Engineer: What surface does this 92-residue minibinder cover on the DAGKc domain-containing protein from a Geodermatophilaceae bacterium?

Target: MVELDFAYLAPDTAPDQDQVKRAVAEADRLSVAGPVCALGAVLAALRRRDRLDVAVSWVPSGDPLASGLSRTWGVDAAGRLSGESVRTLGLVCDDRAGVLLARGRITAAQPTQPAPAALRRGRTSSRFGAQIYHDDKRVADGEIMRVDVRPDWTAEDMLNVNVHKQLWRRGEITRGRAIQVACDEARIEIDGVPLPRPMTKWTWYADPRLRWTLISA

Starting binder: DEEDELRELYKRAMKGGSSEERLRRLMRLIRLIAKRHPIGYVNEAAFEILKSLKPEEAREFAKRYVEFLKSKGFTRKEAIKIIRKILKRLRQ

Predicted starting complex, target first:
């Protein structure tokens, strides 16, 4: 048993990759304490090494994303599973060999300069152009505010995609296995952690070949 | 999740009281949003607020929003250009 204590991390902060890589290389079983992104980093490292057969327990942090996911999985504050002591789960992946557990979010890239300079460069809007497919369905073609993507833990190999065309209006939700995004420069957020650079393309998909084992802490 | 919280704050800001009380609550909401979001997001929130207001309240909100933009470093000319863009969208 290898124990990884990332409970000290802020919910938007990825764990040290070298620490994760070393733990994954040697472990027969892993216990991860911390935010969703820390669990995601461990699962991504296991997947990269073709070691998703290593069972993992999770002691969730108290932030909203972790609280939501722990409720969905039936994981208490100590990492104990309700009901069954072992669960086999699917895995949603991205283009960069990463994983998604709770929520992916795509928004307009943020300006790095003060508001007056941003205005002079023509960016005073949070809207961005996007063409988005969810499986065979085109769910966006034009200016949007945001996309939220969530693994559907009640169904095998499914994503829920929610496209918001206006702030504070309910978005249009679709279900399917894969989302493909082509867009203006956009900020990608994976389980609360923003990517360091804006992107113009992105994909999340449920891989039907991938399964992992959640165990009680 | 934050979007749900902001929507609830918006609903509470719109409930009850005089027009002046509502306008004050709405401007407090704008300033709260601006603490955590870039100006483009705040402008989109202003669009949603203006869409829901009666014409006389919308005019007063727009005046206060221009002053808010000036407090964030926009010139009067720039702030008026922003609000006119928002108002043009409301007509479409």
């Amino acid at each position: 048993m290898v124990e990884l204590d990332f409970a000290y991390l802020a919910p938007d902060t990825a764990p040290d990759q070298d620490q994760v890589k070393r733990a994954v290389a040697e472990a027969d079983r892993l216990s991860v304490a911390g935010p969703v992104c820390a669990l995601g980093a461990v699962l991504a490292a296991l997947r990269r090494r073709d070691r998703l057969d290593v069972a993992v327990s999770w002691v969730p942090s108290g932030d909203p994303l972790a609280s939501g996911l722990s409720r969905t999985w039936g994981v208490d504050a100590a990492g104990r599973l309700s009901g069954e002591s072992v669960r086999t789960l699917g895995l949603v992946c991205d283009d960069r060999a990463g994983v998604l557990l709770a929520r992916g979010r795509i928004t307009a890239a943020q300006p790095t300069q003060p508001a007056p300079a941003a205005l002079r460069r023509g960016r005073t809007s949070s809207r961005f152009g996007a063409q988005i497919y969810h499986d065979d369905k085109r769910v966006a073609d034009g200016e949007i505010m945001r996309v939220d993507v969530r693994p559907d833990w009640t169904a095998e190999d499914m994503l829920n995609v929610n496209v918001h065309k206006q702030l504070w209006r309910r978005g249009e939700i679709t279900r399917g296995r894969a989302i493909q995004v082509a867009c203006d420069e956009a900020r990608i957020e994976i389980d609360g952690v923003p990517l360091p650079r804006p992107m113009t393309k992105w994909t999340w998909y449920a891989d039907p070949r991938l399964r992992w084992t959640l165990i009680s802490a | 999740d934050e979007e749900d919280e902001l929507r609830e704050l918006y609903k509470r800001a719109m409930k009850g009281g005089s027009s002046e009380e509502r306008l004050r609550r709405l401007m407090r909401l704008i300033r709260l949003i601006a603490k955590r979001h870039p100006i483009g997001y705040v402008n989109e929130a202003a669009f949603e607020i203006l869409k829901s207001l009666k014409p006389e309240e919308a005019r007063e909100f727009a005046k206060r929003y221009v002053e808010f933009l000036k407090s964030k470093g926009f010139t009067r000319k720039e702030a008026i250009k922003i609000i006119r863009k928002i108002l043009k969208r409301l007509r479409q």

Analyst: Mostly loops, with some adjoining strand. The target offers nonpolar side chains at Leu119, Met145, Leu167 and Trp168, a polar stretch from Thr124 to Ser126, and several arginines. All structures and outcomes here are computed, not measured.

Engineer: Each trial is compared with the best design so far, the baseline. True or false: Gly40Tyr costs the binder some binding.

Analyst: True, predicted binding falls. Binder Gly40, in helix 3, only grazes target Thr124, Ser125 and Ser126. With tyrosine there is no reliable placement, perhaps because the ring lacks room.

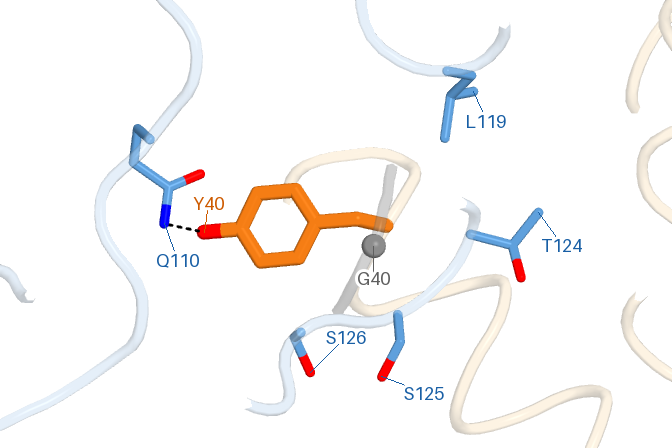
Gly40Tyr, with the old residue gray, the new orange, and target residues including Thr124, Ser125 and Ser126 blue. Throughout, dashed lines are the polar contacts of just the one model drawn; the text counts only contacts that most of the models share.

Engineer: Does it bind better with Leu29Ile and Glu44Phe?

Analyst: No, it is predicted to bind worse. Binder Leu29, in helix 2, brushes target Trp168, while Glu44, in helix 3, rests against target Arg127, Met145 and Leu167. The variant's position is uncertain, and neither mutation can be blamed alone.

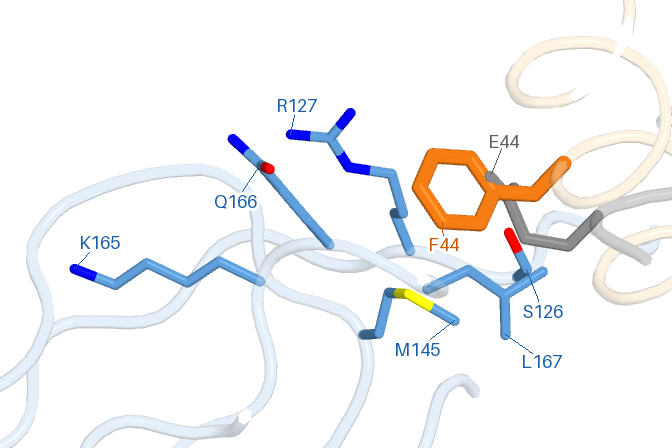
Glu44Phe beside target Arg127, Met145 and Leu167.

Engineer: Tell me whether Phe74Leu improves affinity.

Analyst: Yes, predicted affinity improves, and this becomes the baseline. This binder loop residue keeps target Leu119 and exchanges Ala115 for Pro116. Binder Pro38 gains target Pro111, binder Ile39 gains Leu119, and the binder's Gly73 backbone hydrogen-bonds to target Arg120. The smaller leucine may let the surfaces settle closer.

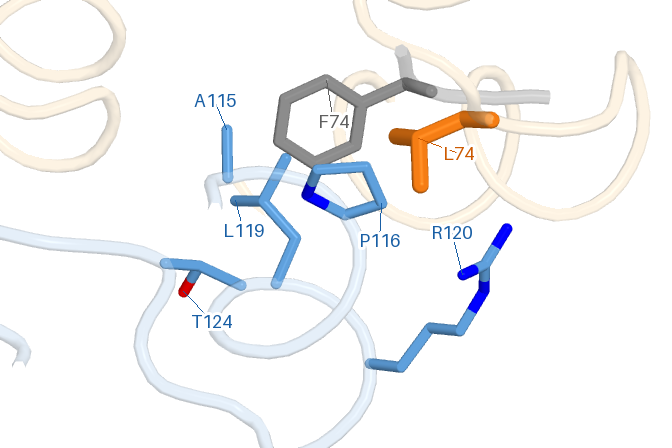
Phe74Leu with target Ala115, Pro116, Leu119 and Arg120.

Engineer: Briefly, what is the expected effect of Arg89Asp?

Analyst: It is expected to diminish binding greatly. Binder Arg89, in helix 5, lies near the like-charged target Arg127, yet aspartate finds no lasting partner. Other contacts vanish, including binder Asp1's salt bridge to target Arg105 and binder Gly40's backbone hydrogen bond to target Ser126. Local charge does not explain this result.

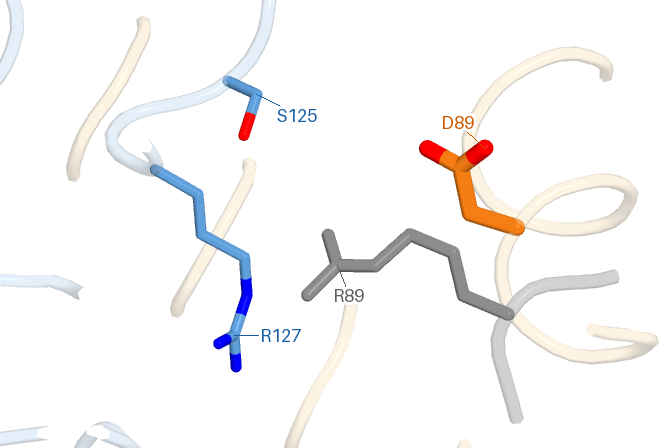
Arg89Asp near target Ser125 and Arg127.

Engineer: I need a binder at least as good as the baseline. Does Glu48Asp clear that bar?

Analyst: No, its predicted binding falls short. Binder Glu48, in helix 3, touches target Leu167 and Trp168 and forms a salt bridge with Arg169. Aspartate keeps the first two and hydrogen-bonds to their backbone, but loses the bridge, plausibly through shorter reach.

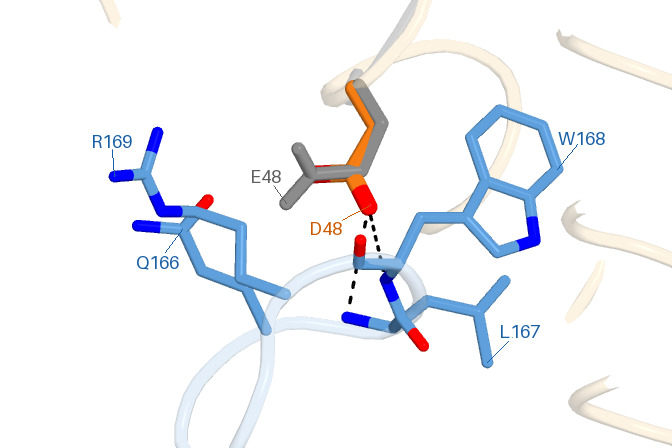
Glu48Asp with target Leu167, Trp168 and Arg169.

Engineer: True or false: Ile82Arg costs binding.

Analyst: True, the predicted loss is large. Binder Ile82, in helix 5, leans on target Leu119, and the variant has no dependable docking. A long, charged side chain probably suits that nonpolar contact poorly.

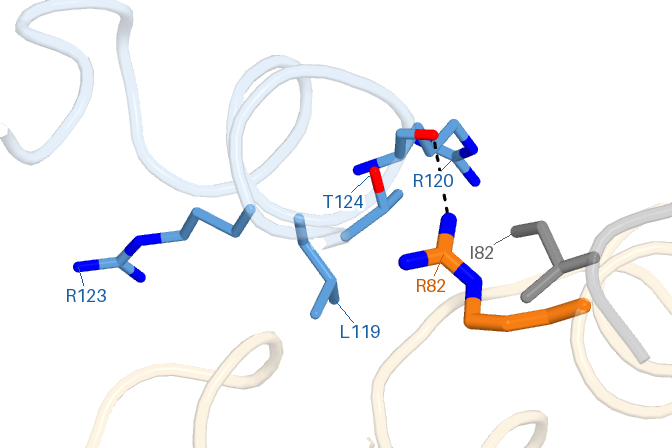
Ile82Arg near target Leu119, Arg120 and Arg123.

Engineer: Is binding better with Glu44Ile and Arg89Gln?

Analyst: No, it is modelled as far worse, with no trustworthy pose. Binder Glu44 hydrogen-bonds to target Ser125 and pairs with the charge of target Arg127, which binder Arg89 also approaches. Isoleucine can make neither bond, though the glutamine may contribute too.

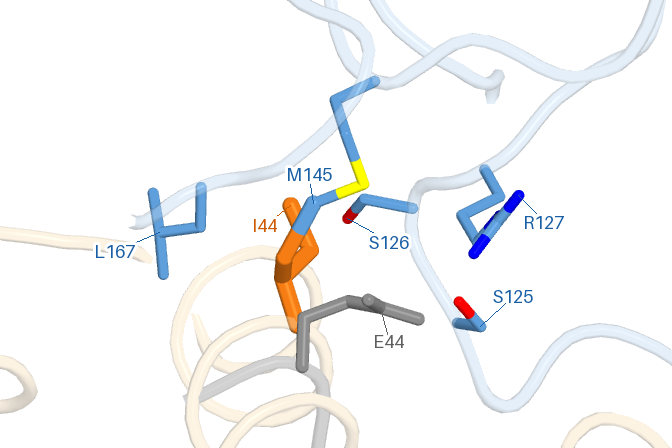
Glu44Ile with target Ser125, Arg127 and Met145.

Engineer: Do Tyr10Val and Tyr41Asn improve affinity?

Analyst: No, computed affinity drops sharply, and the placement becomes unclear. Binder Tyr10, in helix 1, lies against target Trp168. Binder Tyr41, in helix 3, touches target Leu167 and bonds to Ser126 through its own backbone. Losing both rings probably strips away useful packing.

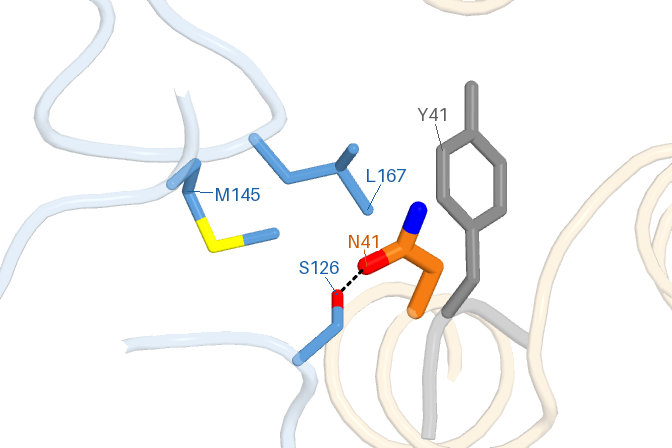
Tyr41Asn with target Ser126, Met145 and Leu167.

Engineer: In short, what should Leu6Phe do?

Analyst: It is expected to have essentially no effect, so the baseline stays. Binder Leu6, in helix 1, scarcely reaches target Trp168. Phenylalanine makes fuller contact, without evident benefit.

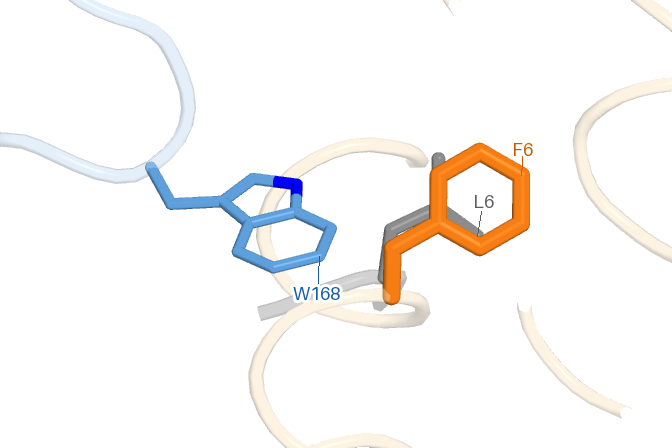
Leu6Phe beside target Trp168.

Engineer: Does Ile39Met with Glu78Met at least match the baseline?

Analyst: No, it is predicted to fall far short, with no settled pose. Binder Ile39, in helix 3, contacts target Ala115 and Leu119, and binder Glu78, in helix 5, bridges to target Arg120. The altered shape, the lost charge or both could be responsible.

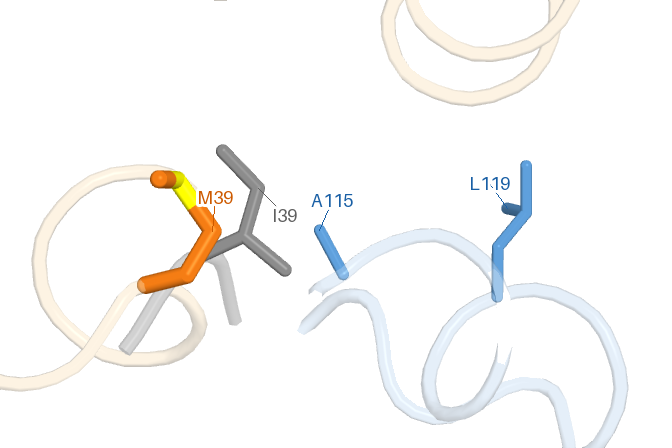
Ile39Met with target Ala115 and Leu119.

Engineer: True or false: Ile39Glu with Glu44Gly weakens binding.

Analyst: True, modelled binding falls steeply, and no reliable complex emerges. One mutation puts charge where the binder meets target Ala115 and Leu119. The other removes the side chain bonding to target Ser125 and Arg127. Either could hurt.

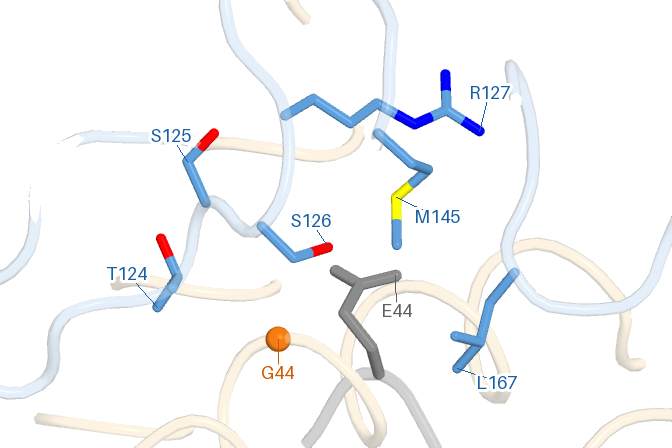
Glu44Gly with target Ser125, Arg127 and Met145.

Engineer: Does it bind better with Arg7Glu and Ile39Gly?

Analyst: No, the prediction is much worse, with the docking unresolved. Binder Arg7, in helix 1, lies against target Trp168 and hydrogen-bonds to its backbone. Reversing that charge may matter, as may losing binder Ile39's nonpolar contacts.

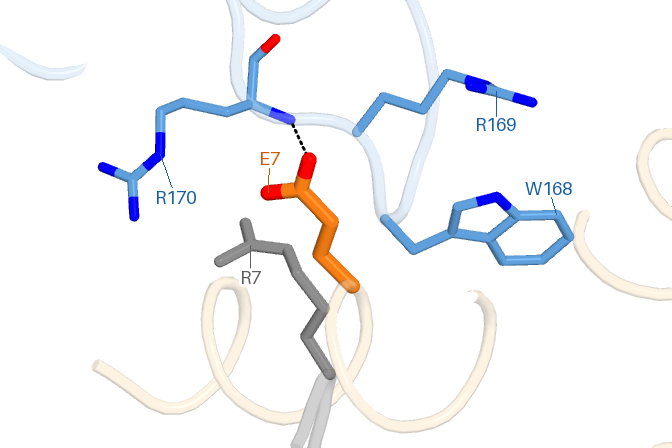
Arg7Glu near target Trp168, Arg169 and Arg170.

Engineer: Tell me whether Arg7His with Glu44Asp improves affinity.

Analyst: Yes, computed affinity improves, and both join the baseline. Binder His7 preserves arginine's contacts with target Trp168. Binder Asp44 gives up target Arg127, keeps Ser125 and Met145, and adds Leu167 and a hydrogen bond to the Ser126 backbone. Binder Gly40 loses its own bond there, while binder Asp1 gains a salt bridge with target Arg103. The shorter acid may fit this loop better, but neither mutation is tested alone.

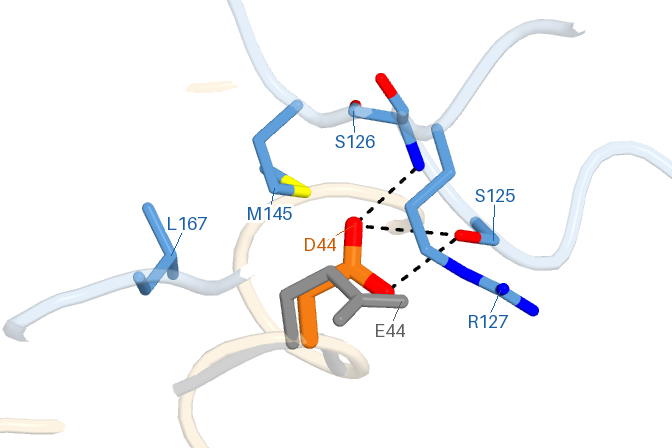
Glu44Asp with target Ser125, Ser126, Arg127, Met145 and Leu167.

Engineer: What is the expected effect of Leu74Ala?

Analyst: Much weaker binding is expected. Binder Leu74 sits against target Leu119, which alanine hardly reaches, and binder Ile39 loses target Ala115. New contacts near target Thr124 apparently cannot compensate. Leucine seems a better size than either alanine or phenylalanine.

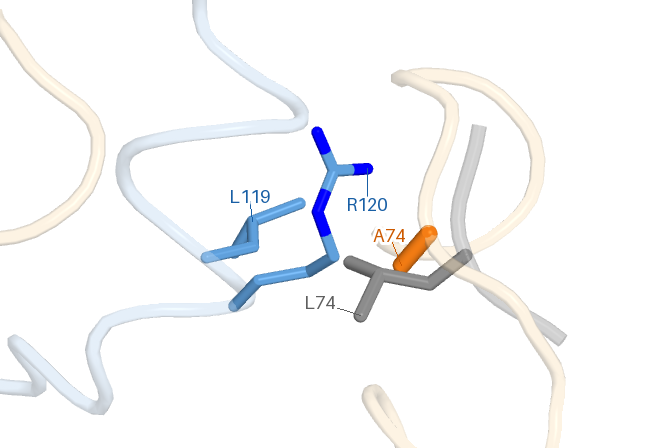
Leu74Ala near target Leu119 and Arg120.

Engineer: Is Lys85His at least as good as the baseline?

Analyst: Yes, it roughly matches in predicted binding, but is not carried forward. Binder Lys85, in helix 5, hydrogen-bonds to target Thr124. Histidine merely brushes that residue, suggesting the bond contributes little.

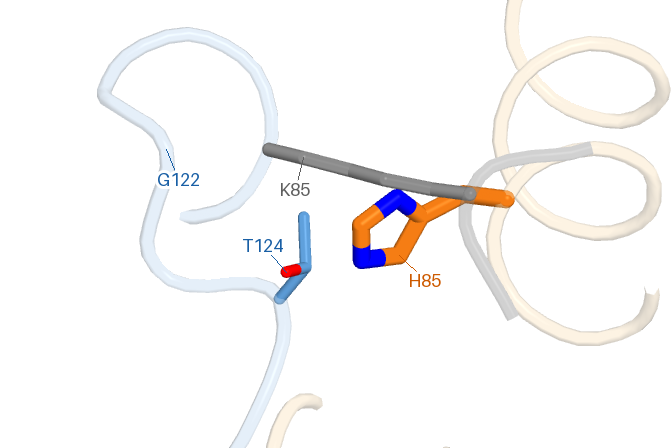
Lys85His near target Gly122 and Thr124.

Engineer: True or false: Tyr10Phe costs binding.

Analyst: False, predicted binding is retained, and the baseline keeps tyrosine. Either ring rests on target Trp168, so the hydroxyl appears dispensable.

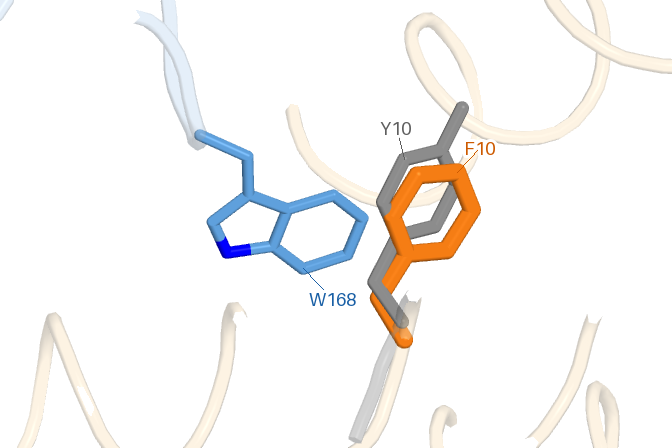
Tyr10Phe beside target Trp168.

Engineer: Does it bind better with His37Lys and Ser52Ala?

Analyst: Yes, it is predicted to bind better, and both are kept. Binder position 37 is in a loop and 52 in helix 3. Neither holds a consistent target contact before or after, so the contacts leave this gain unexplained.

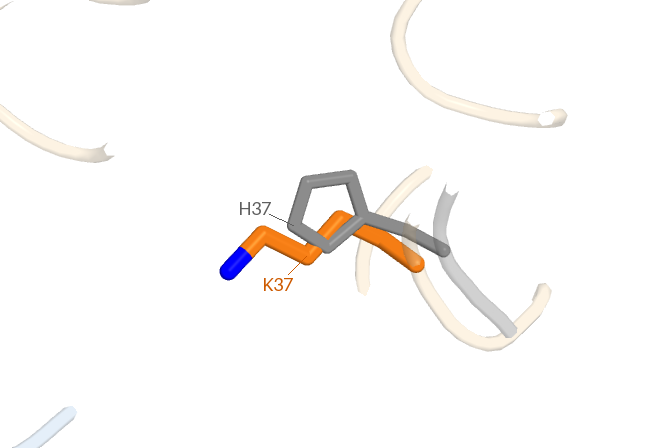
His37Lys, with no target residue close enough to draw.

Engineer: Which design comes out best overall?

Analyst: The one carrying Arg7His, His37Lys, Glu44Asp, Ser52Ala and Phe74Leu. Its predicted binding is far better than the starting design's, and its interface is modelled with confidence.

Final binder: DEEDELHELYKRAMKGGSSEERLRRLMRLIRLIAKRKPIGYVNDAAFEILKALKPEEAREFAKRYVEFLKSKGLTRKEAIKIIRKILKRLRQ

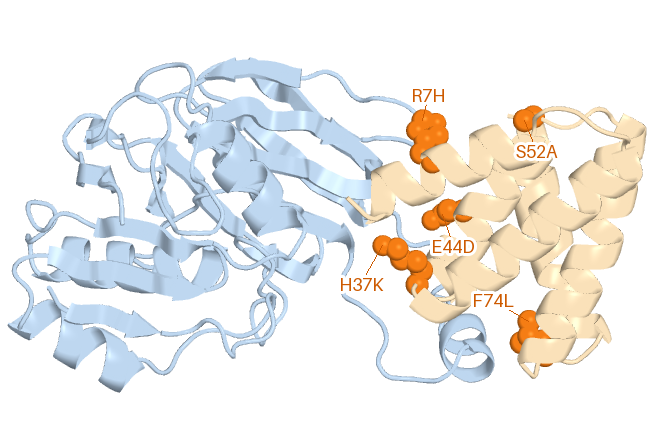
The final complex, with the target pale blue, the binder pale orange and side chains that differ from the start as orange spheres.

Engineer: What does this target want from a binder?

Analyst: The predictions favor covering two nonpolar patches and hydrogen-bonding to the loop from target Thr124 to Ser126. Target Trp168 is surrounded by binder His7, Tyr10, Leu29, Ile33, Ala45, Glu48 and Ile49. Tyrosine or phenylalanine serves at 10, and glutamate is preferred to aspartate at 48.

Around target Leu119, they favor a medium-sized hydrophobic residue, leucine, at binder position 74, with isoleucine retained at 39 and 82 and Glu78 facing target Arg120. Along the polar loop, they favor keeping binder Gly40, Tyr41 and an acid at 44, aspartate in the best design. The evidence for positions 7, 29, 39, 41, 44 and 78 comes only from paired mutations, so those preferences are less certain.

They disfavor a bulky ring at binder position 40, a tiny side chain at 74, arginine at 82, and aspartate at 89, however attractive an acid looks beside target Arg127.